Binder substitutions against a TNase-like domain-containing protein

The target is a TNase-like domain-containing protein from Alphaproteobacteria.

Target sequence: MNHRLSFMLAAALLATALPAFAQPVHLTMCGNRPNTADKTCLVDGDTLWLHGENIRLKDFDTPEPQTAICGGAAEVALAHKASARMLELLNGNDWTIERFGTDGTRSKRRVATIRIDGRDVGDILIEEGLARRWPNGKEWWCAQ

Starting minibinder sequence: QRQRRELAEAERVEQLLRDFIEELKRKAAEGGPDQAEEYRIFLRKAENLLARQRAKNRRLRAALASSSRRQQ

All structures and effects on binding described here are computational predictions, not measurements.

1. The first variant changes the binder's E to Y at position 23 and K to H at position 27. E23 grazes target K81, while K27 lies against target E88 and forms a salt bridge with it. The pair is predicted to make a far looser binder than the starting design, which remains the incumbent. No reliable bound structure emerges. Histidine is shorter than lysine and mostly uncharged, so loss of the salt bridge is a plausible contributor.

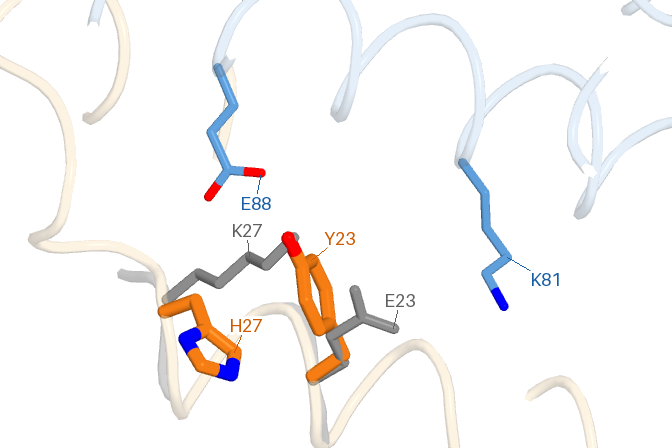
E to Y at position 23 and K to H at position 27 are overlaid on the earlier pose, with old side chains gray, new ones orange, and target K81 and E88 blue. In every panel, a dashed line is a polar contact in that particular model; the text counts only contacts that most of the models share.

2. Here Q to R at position 35 is examined with K to Q at position 45. The binder's loop residue Q35 has no lasting partner, and K45, in its second helix, rests on target H80. Predicted binding is greatly diminished. The binder's placement becomes uncertain, and neither substitution can be singled out.

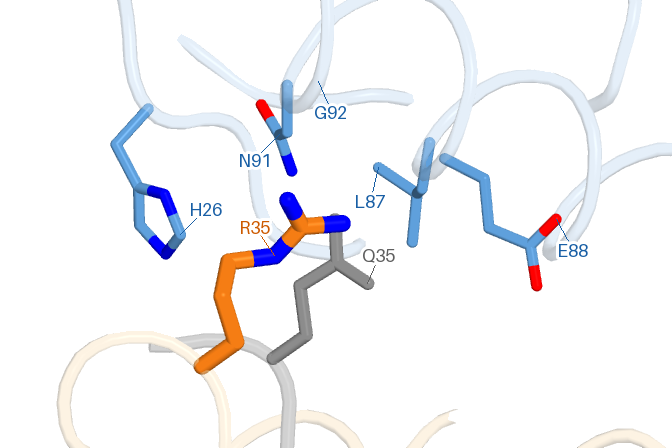
Q to R at position 35 is shown with target L87, E88 and N91.

3. This variant combines F to K at position 20 with E to A at position 38. F20 lies on target H80 and K81, and E38 on target T28 and L87. Computed affinity weakens sharply, and no clear binding mode remains. Lysine removes an aromatic surface and may repel target K81, while alanine may be too short to keep the glutamate's contacts.

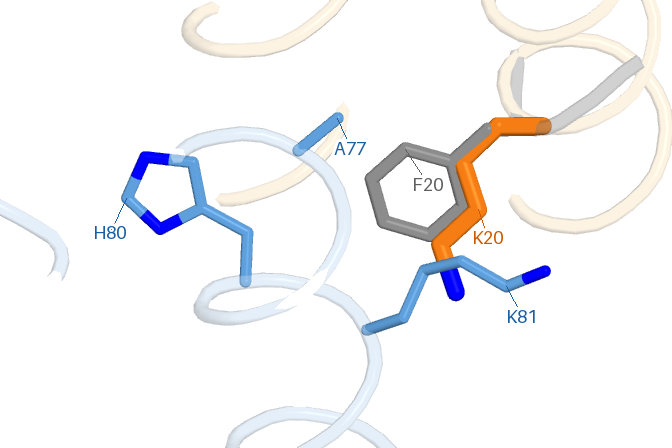
F to K at position 20 is overlaid on the earlier pose beside target A77, H80 and K81.

4. The substitutions are E to N at position 9 and F to W at position 20. E9 brushes target Q144, and F20 covers target H80 and K81. The variant is predicted to bind more tightly and becomes the incumbent. N9 still only brushes Q144, whereas W20 keeps the phenylalanine's partners and adds target A77. The broader ring is the likelier source of the gain, though it is not tested alone.

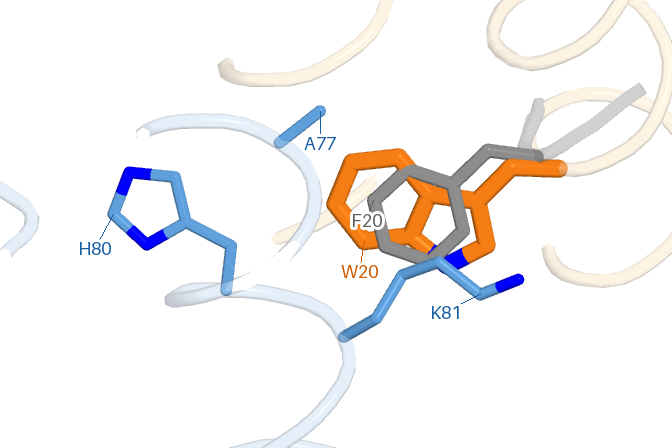
F to W at position 20 is shown with target A77, H80 and K81.

5. Next come R to E at position 4 and L to M at position 49. R4 makes no persistent contact, and L49 sits on target V76 and A77. Modelled binding is essentially unaffected, so neither substitution is kept. M49 meets the same residues, suggesting that either aliphatic chain suits this nonpolar patch. Elsewhere, binder V13 gains target A73 while W20 loses target A77.

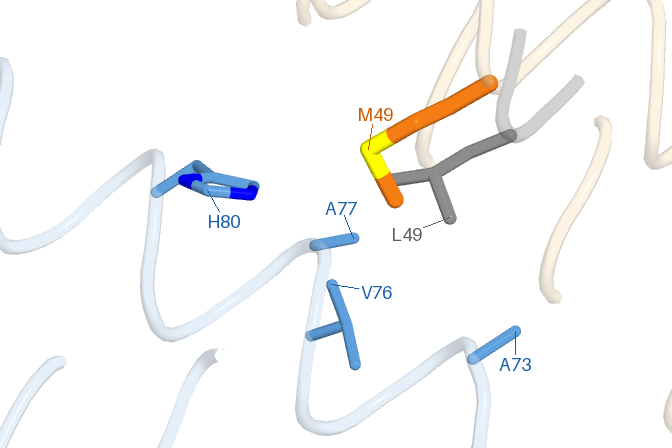
L to M at position 49 is shown with target A73, V76, A77 and H80.

6. R to E at position 12 accompanies K to E at position 45. R12 hydrogen-bonds to target Q144, and K45 leans on target H80. The charge reversals greatly weaken predicted affinity, leaving no dependable complex. Glutamate may forfeit the arginine's hydrogen bond, and it offers H80 less hydrocarbon surface than lysine does.

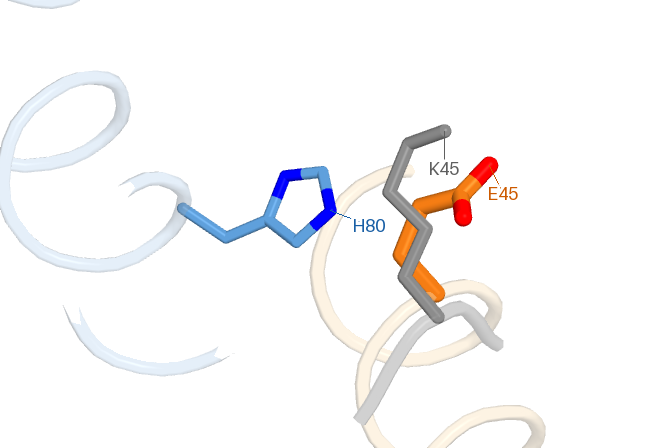
K to E at position 45 is shown with target H80.

7. This variant carries R to E at position 18, Q to M at position 35 and L to M at position 49. Of the old residues, only L49 steadily touches the target, at V76 and A77. A tighter binder is predicted, and all three substitutions enter the incumbent. E18 makes no lasting contact and M49 keeps the leucine's partners, but M35 now lies against target L87, E88 and N91. Binder E23 also gains a salt bridge to target K81, and V13 reaches target A73 as W20 loses target A77. Since M49 brings no evident gain in variant 5, the new nonpolar contact from the loop is the most plausible explanation.

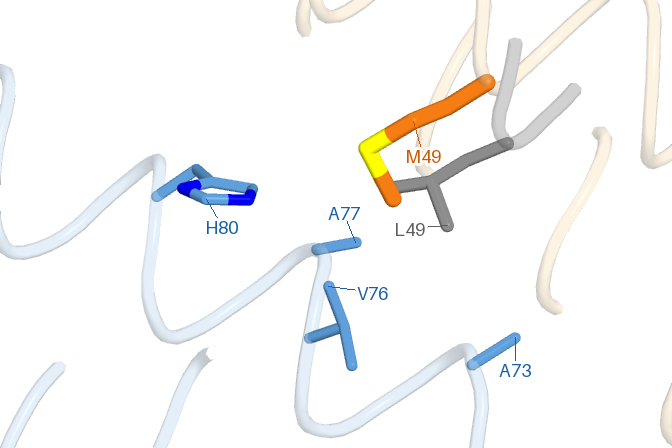
L to M at position 49 appears beside target A73, V76, A77 and H80.

8. Here W to V at position 20 is paired with M to F at position 49. W20 covers target H80 and K81, and M49 touches target V76 and A77. Binding is expected to be greatly diminished, and the binder cannot be placed reliably. Valine probably lacks the reach of an aromatic ring, while rigid phenylalanine may fit poorly where an aliphatic chain is accepted.

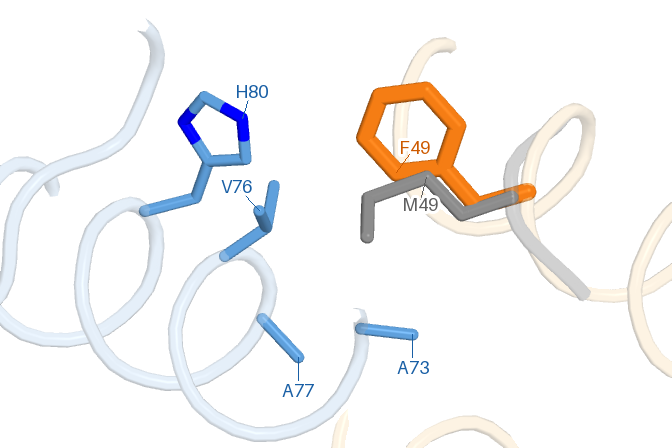
M to F at position 49 is overlaid on the earlier pose near target A73, V76, A77 and H80.

9. The substitutions are F to P at position 42 and M to Q at position 49. F42 spans target M29, H80, S83, A84 and L87, and M49 rests on target V76 and A77. Computed affinity falls steeply. The binder adopts a different pose, with P42 disengaged and Q49 lying on target G72 and A73 and hydrogen-bonding to the backbone of target G71, A73 and A74. Proline removes a broad contact and probably distorts the second helix, losses that the new bonds do not appear to repay.

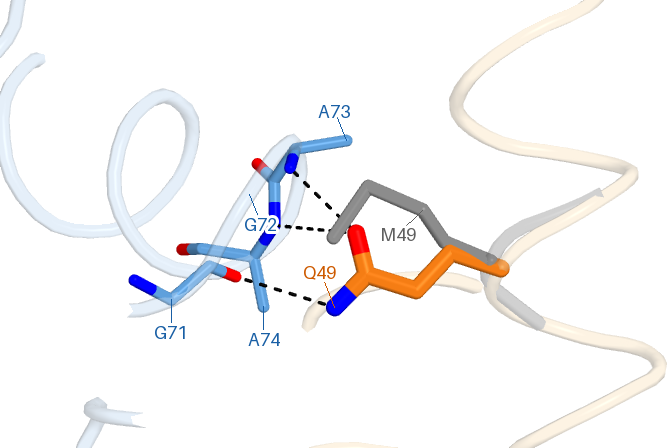
M to Q at position 49 is shown with target G71 through A74, the old binder overlaid on the new pose.

10. This variant brings L to G at position 17, M to F at position 35 and Y to F at position 39. L17 skims target A77, M35 meets target L87, E88 and N91, and Y39 both touches and hydrogen-bonds to E88. The prediction is a much looser binder with no well-defined placement. Glycine may destabilize the first helix, and F39 lacks the tyrosine's hydrogen-bonding hydroxyl, but the three effects cannot be separated.

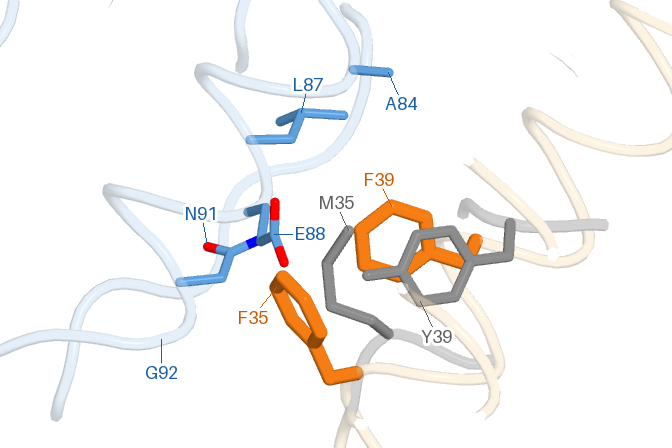
M to F at position 35 and Y to F at position 39 are shown with target A84, L87, E88 and N91.

11. M to R at position 35, F to S at position 42 and K to Q at position 45 are examined together. M35 lies on target L87, E88 and N91, F42 on the patch around target A84, and K45 on target H80. Modelled binding is severely diminished, and no trustworthy complex results. Replacing both methionine and phenylalanine with polar residues probably strips away too much nonpolar contact.

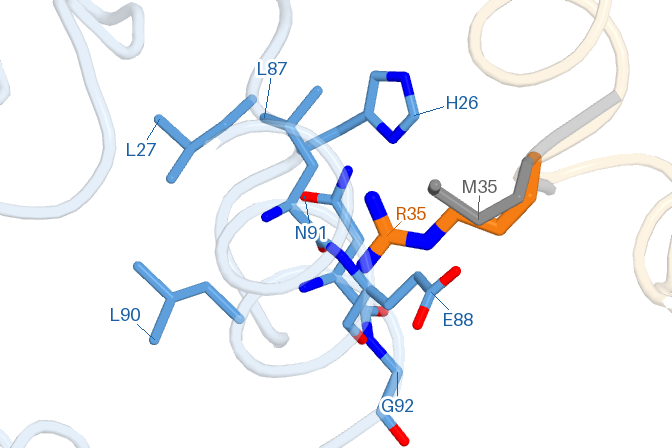
M to R at position 35 is overlaid on the earlier pose near target H26, L87, E88 and N91.

12. F to L at position 42 accompanies K to I at position 45. Both old residues touch target H80, and F42 also reaches target M29, S83, A84 and L87. The pair improves predicted affinity and passes into the incumbent. L42 and I45 both settle on H80, with the ring's other contacts gone. Binder W20 regains target A77 and M49 adds target A73, while V13 leaves target A73 and A74, and K27 keeps only its salt bridge to target E88. Surrounding the histidine with uncharged hydrocarbon may matter more than the breadth of contact.

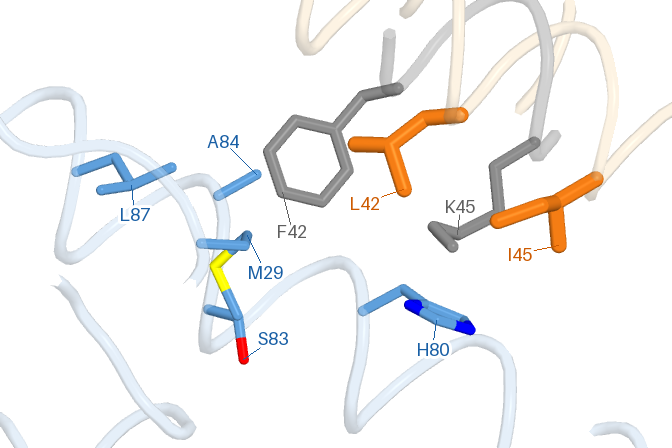
F to L at position 42 and K to I at position 45 are shown with target M29, H80, A84 and L87.

13. Next are D to N at position 34 and M to F at position 49. D34 makes a backbone hydrogen bond to target H26, and M49 lies across target A73, V76 and A77. The variant is expected to bind far more loosely than the incumbent. N34 touches H26 without that bond, and F49 retains only V76, although binder V13 and K27 recover their earlier packing. As in variant 8, a ring may be the wrong shape for position 49, but the loop change could also contribute.

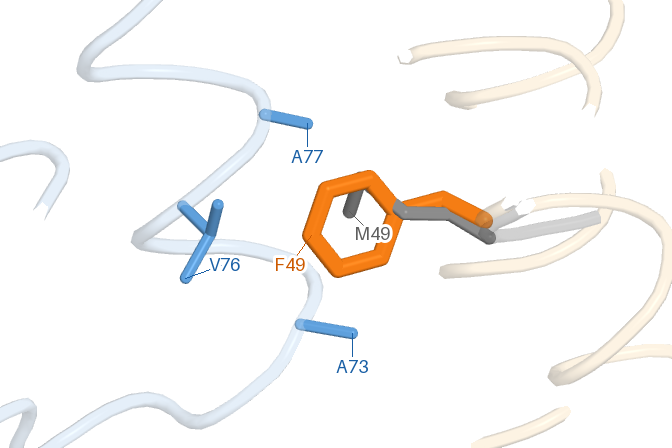
M to F at position 49 is shown with target A73, V76 and A77.

14. Here Y to L at position 39 is examined with L to F at position 42. Y39 hydrogen-bonds to target E88, and L42 rests on target H80. Predicted binding is diminished. F42 recovers its broad footprint, but L39 finds no stable partner. Binder V13 regains target A73 and A74, while W20 loses target A77 and M49 loses target A73. The missing bond to E88 is a likely cost.

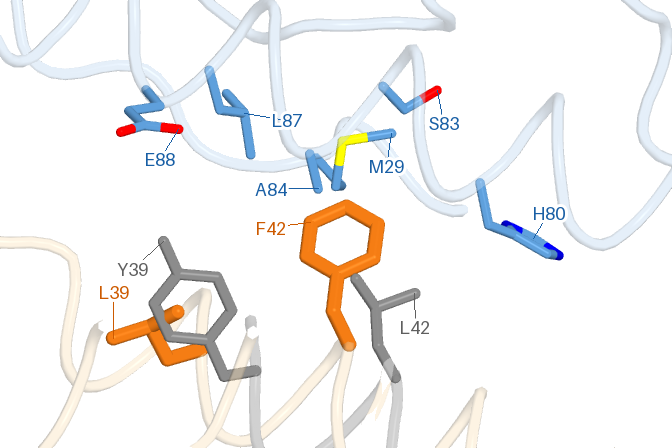
L to F at position 42 and Y to L at position 39 are shown with target M29, H80, A84 and E88.

15. The substitutions are L to F at position 7 and E to Q at position 38. L7 has no regular partner, and E38 touches target L87. Computed affinity stays about as it is, and the incumbent stands. F7 remains unengaged and Q38 still meets L87, which suggests that this contact needs no negative charge.

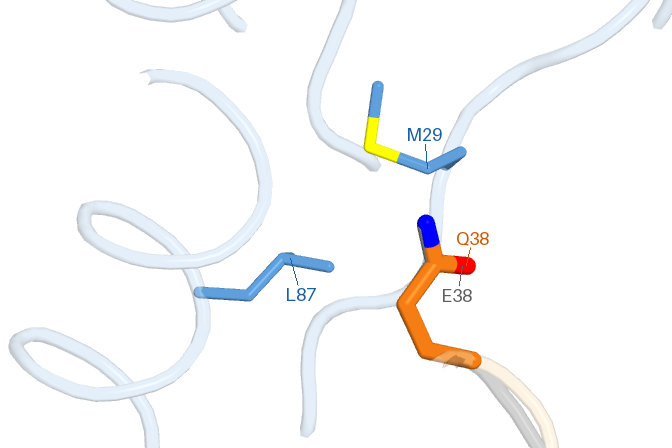
E to Q at position 38 is shown with target M29 and L87.

16. This variant joins E to Q at position 38, I to M at position 41 and L to F at position 42. E38 touches target L87, I41 has no consistent contact, and L42 touches target H80. The predicted binder is neither clearly tighter nor looser, and is not adopted. Q38 adds target T28 and a hydrogen bond to the backbone of target M29, M41 also reaches M29, and F42 spreads over its former patch. Binder V13 and M35 gain target A73 and N91, respectively. The contacts do not explain why this larger interface brings no advantage.

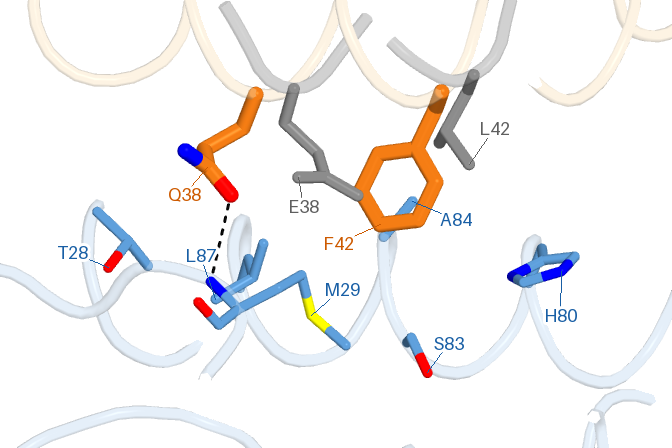
L to F at position 42 and E to Q at position 38 are shown with target T28, M29, H80 and L87.

17. E to Q at position 38 is now examined with M to F at position 49. E38 lies against target L87, and M49 against target A73, V76 and A77. Modelled binding is greatly diminished. The binder shifts: F49 sits on target V76 and H80, Q38 only grazes target T28 and L87, L42 moves from H80 to target A84, and W20 loses target A77. Because Q38 is tolerated in variants 15 and 16, F49 is the probable cause, perhaps by disturbing the packing around H80.

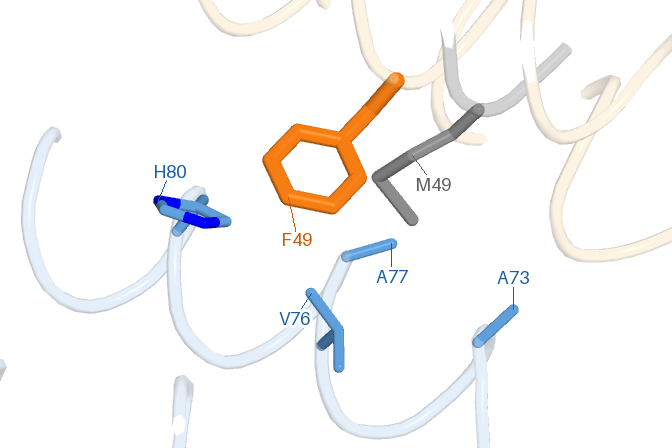
M to F at position 49 appears beside target A73, V76, A77 and H80.

18. The substitutions are E to Q at position 38, L to F at position 42 and L to A at position 64. E38 meets target L87 and L42 meets target H80, while L64 has no sustained contact. Predicted affinity is left roughly unchanged, and the incumbent is retained. Q38 again bonds to the backbone of target M29, F42 regains its wide patch, M35 adds target N91, and A64 stays unengaged. Leucine and phenylalanine thus seem comparable at position 42, which points indirectly to I45 as the source of the gain in variant 12.

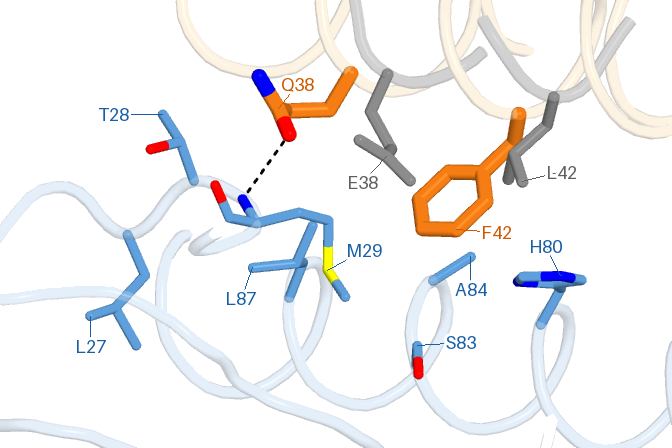
L to F at position 42 and E to Q at position 38 appear beside target T28, M29, H80 and L87.

19. This variant pairs Y to W at position 39 with L to T at position 42. Y39 hydrogen-bonds to target E88, and L42 leans on target H80. A looser binder than the incumbent is predicted. W39 lies on target A84 and E88 without the hydrogen bond, and T42 only brushes A84. The tryptophan's packing probably cannot make up for losing both the bond and the leucine's contact with H80.

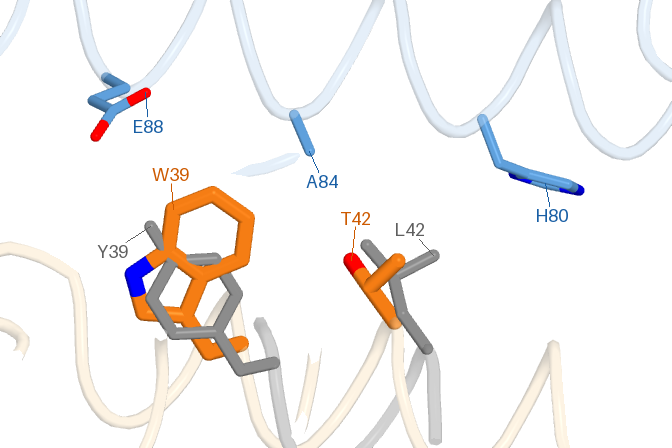
Y to W at position 39 and L to T at position 42 are shown with target H80, A84 and E88.

The best design overall is variant 12, which has a confidently modelled interface and is predicted to bind far better than the start. It carries E to N at position 9, R to E at position 18, F to W at position 20, Q to M at position 35, F to L at position 42, K to I at position 45 and L to M at position 49.

Final sequence: QRQRRELANAERVEQLLEDWIEELKRKAAEGGPDMAEEYRILLRIAENMLARQRAKNRRLRAALASSSRRQQ

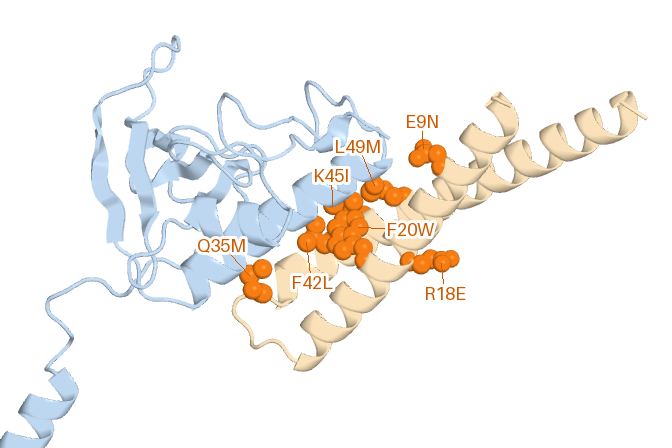
The whole final complex is shown with the target pale blue, the binder pale orange, and side chains that differ from the start as orange spheres.

The predictions favor a binder that covers the target's helical face from A73 to N91 with mostly nonpolar side chains, centered on target H80. Around that histidine they favor a large aromatic at binder position 20, leucine or phenylalanine at 42, and isoleucine at 45. To one side, methionine or leucine at 49 suits target V76 and A77. To the other, methionine at 35 and glutamate or glutamine at 38 cover target L87. The favored polar contacts are a salt bridge from binder K27 and a hydrogen bond from Y39, both to target E88, and a backbone hydrogen bond between binder D34 and target H26.

The substitutions to avoid are less certain, since each is tested alongside others. The predictions most consistently disfavor phenylalanine at position 49. They also go against variants with lysine or valine at 20, arginine at 35, proline or a small polar residue at 42, or glutamine or glutamate at 45, and against those that remove a polar partner of target E88. Added contacts near target T28 and M29 bring no predicted gain.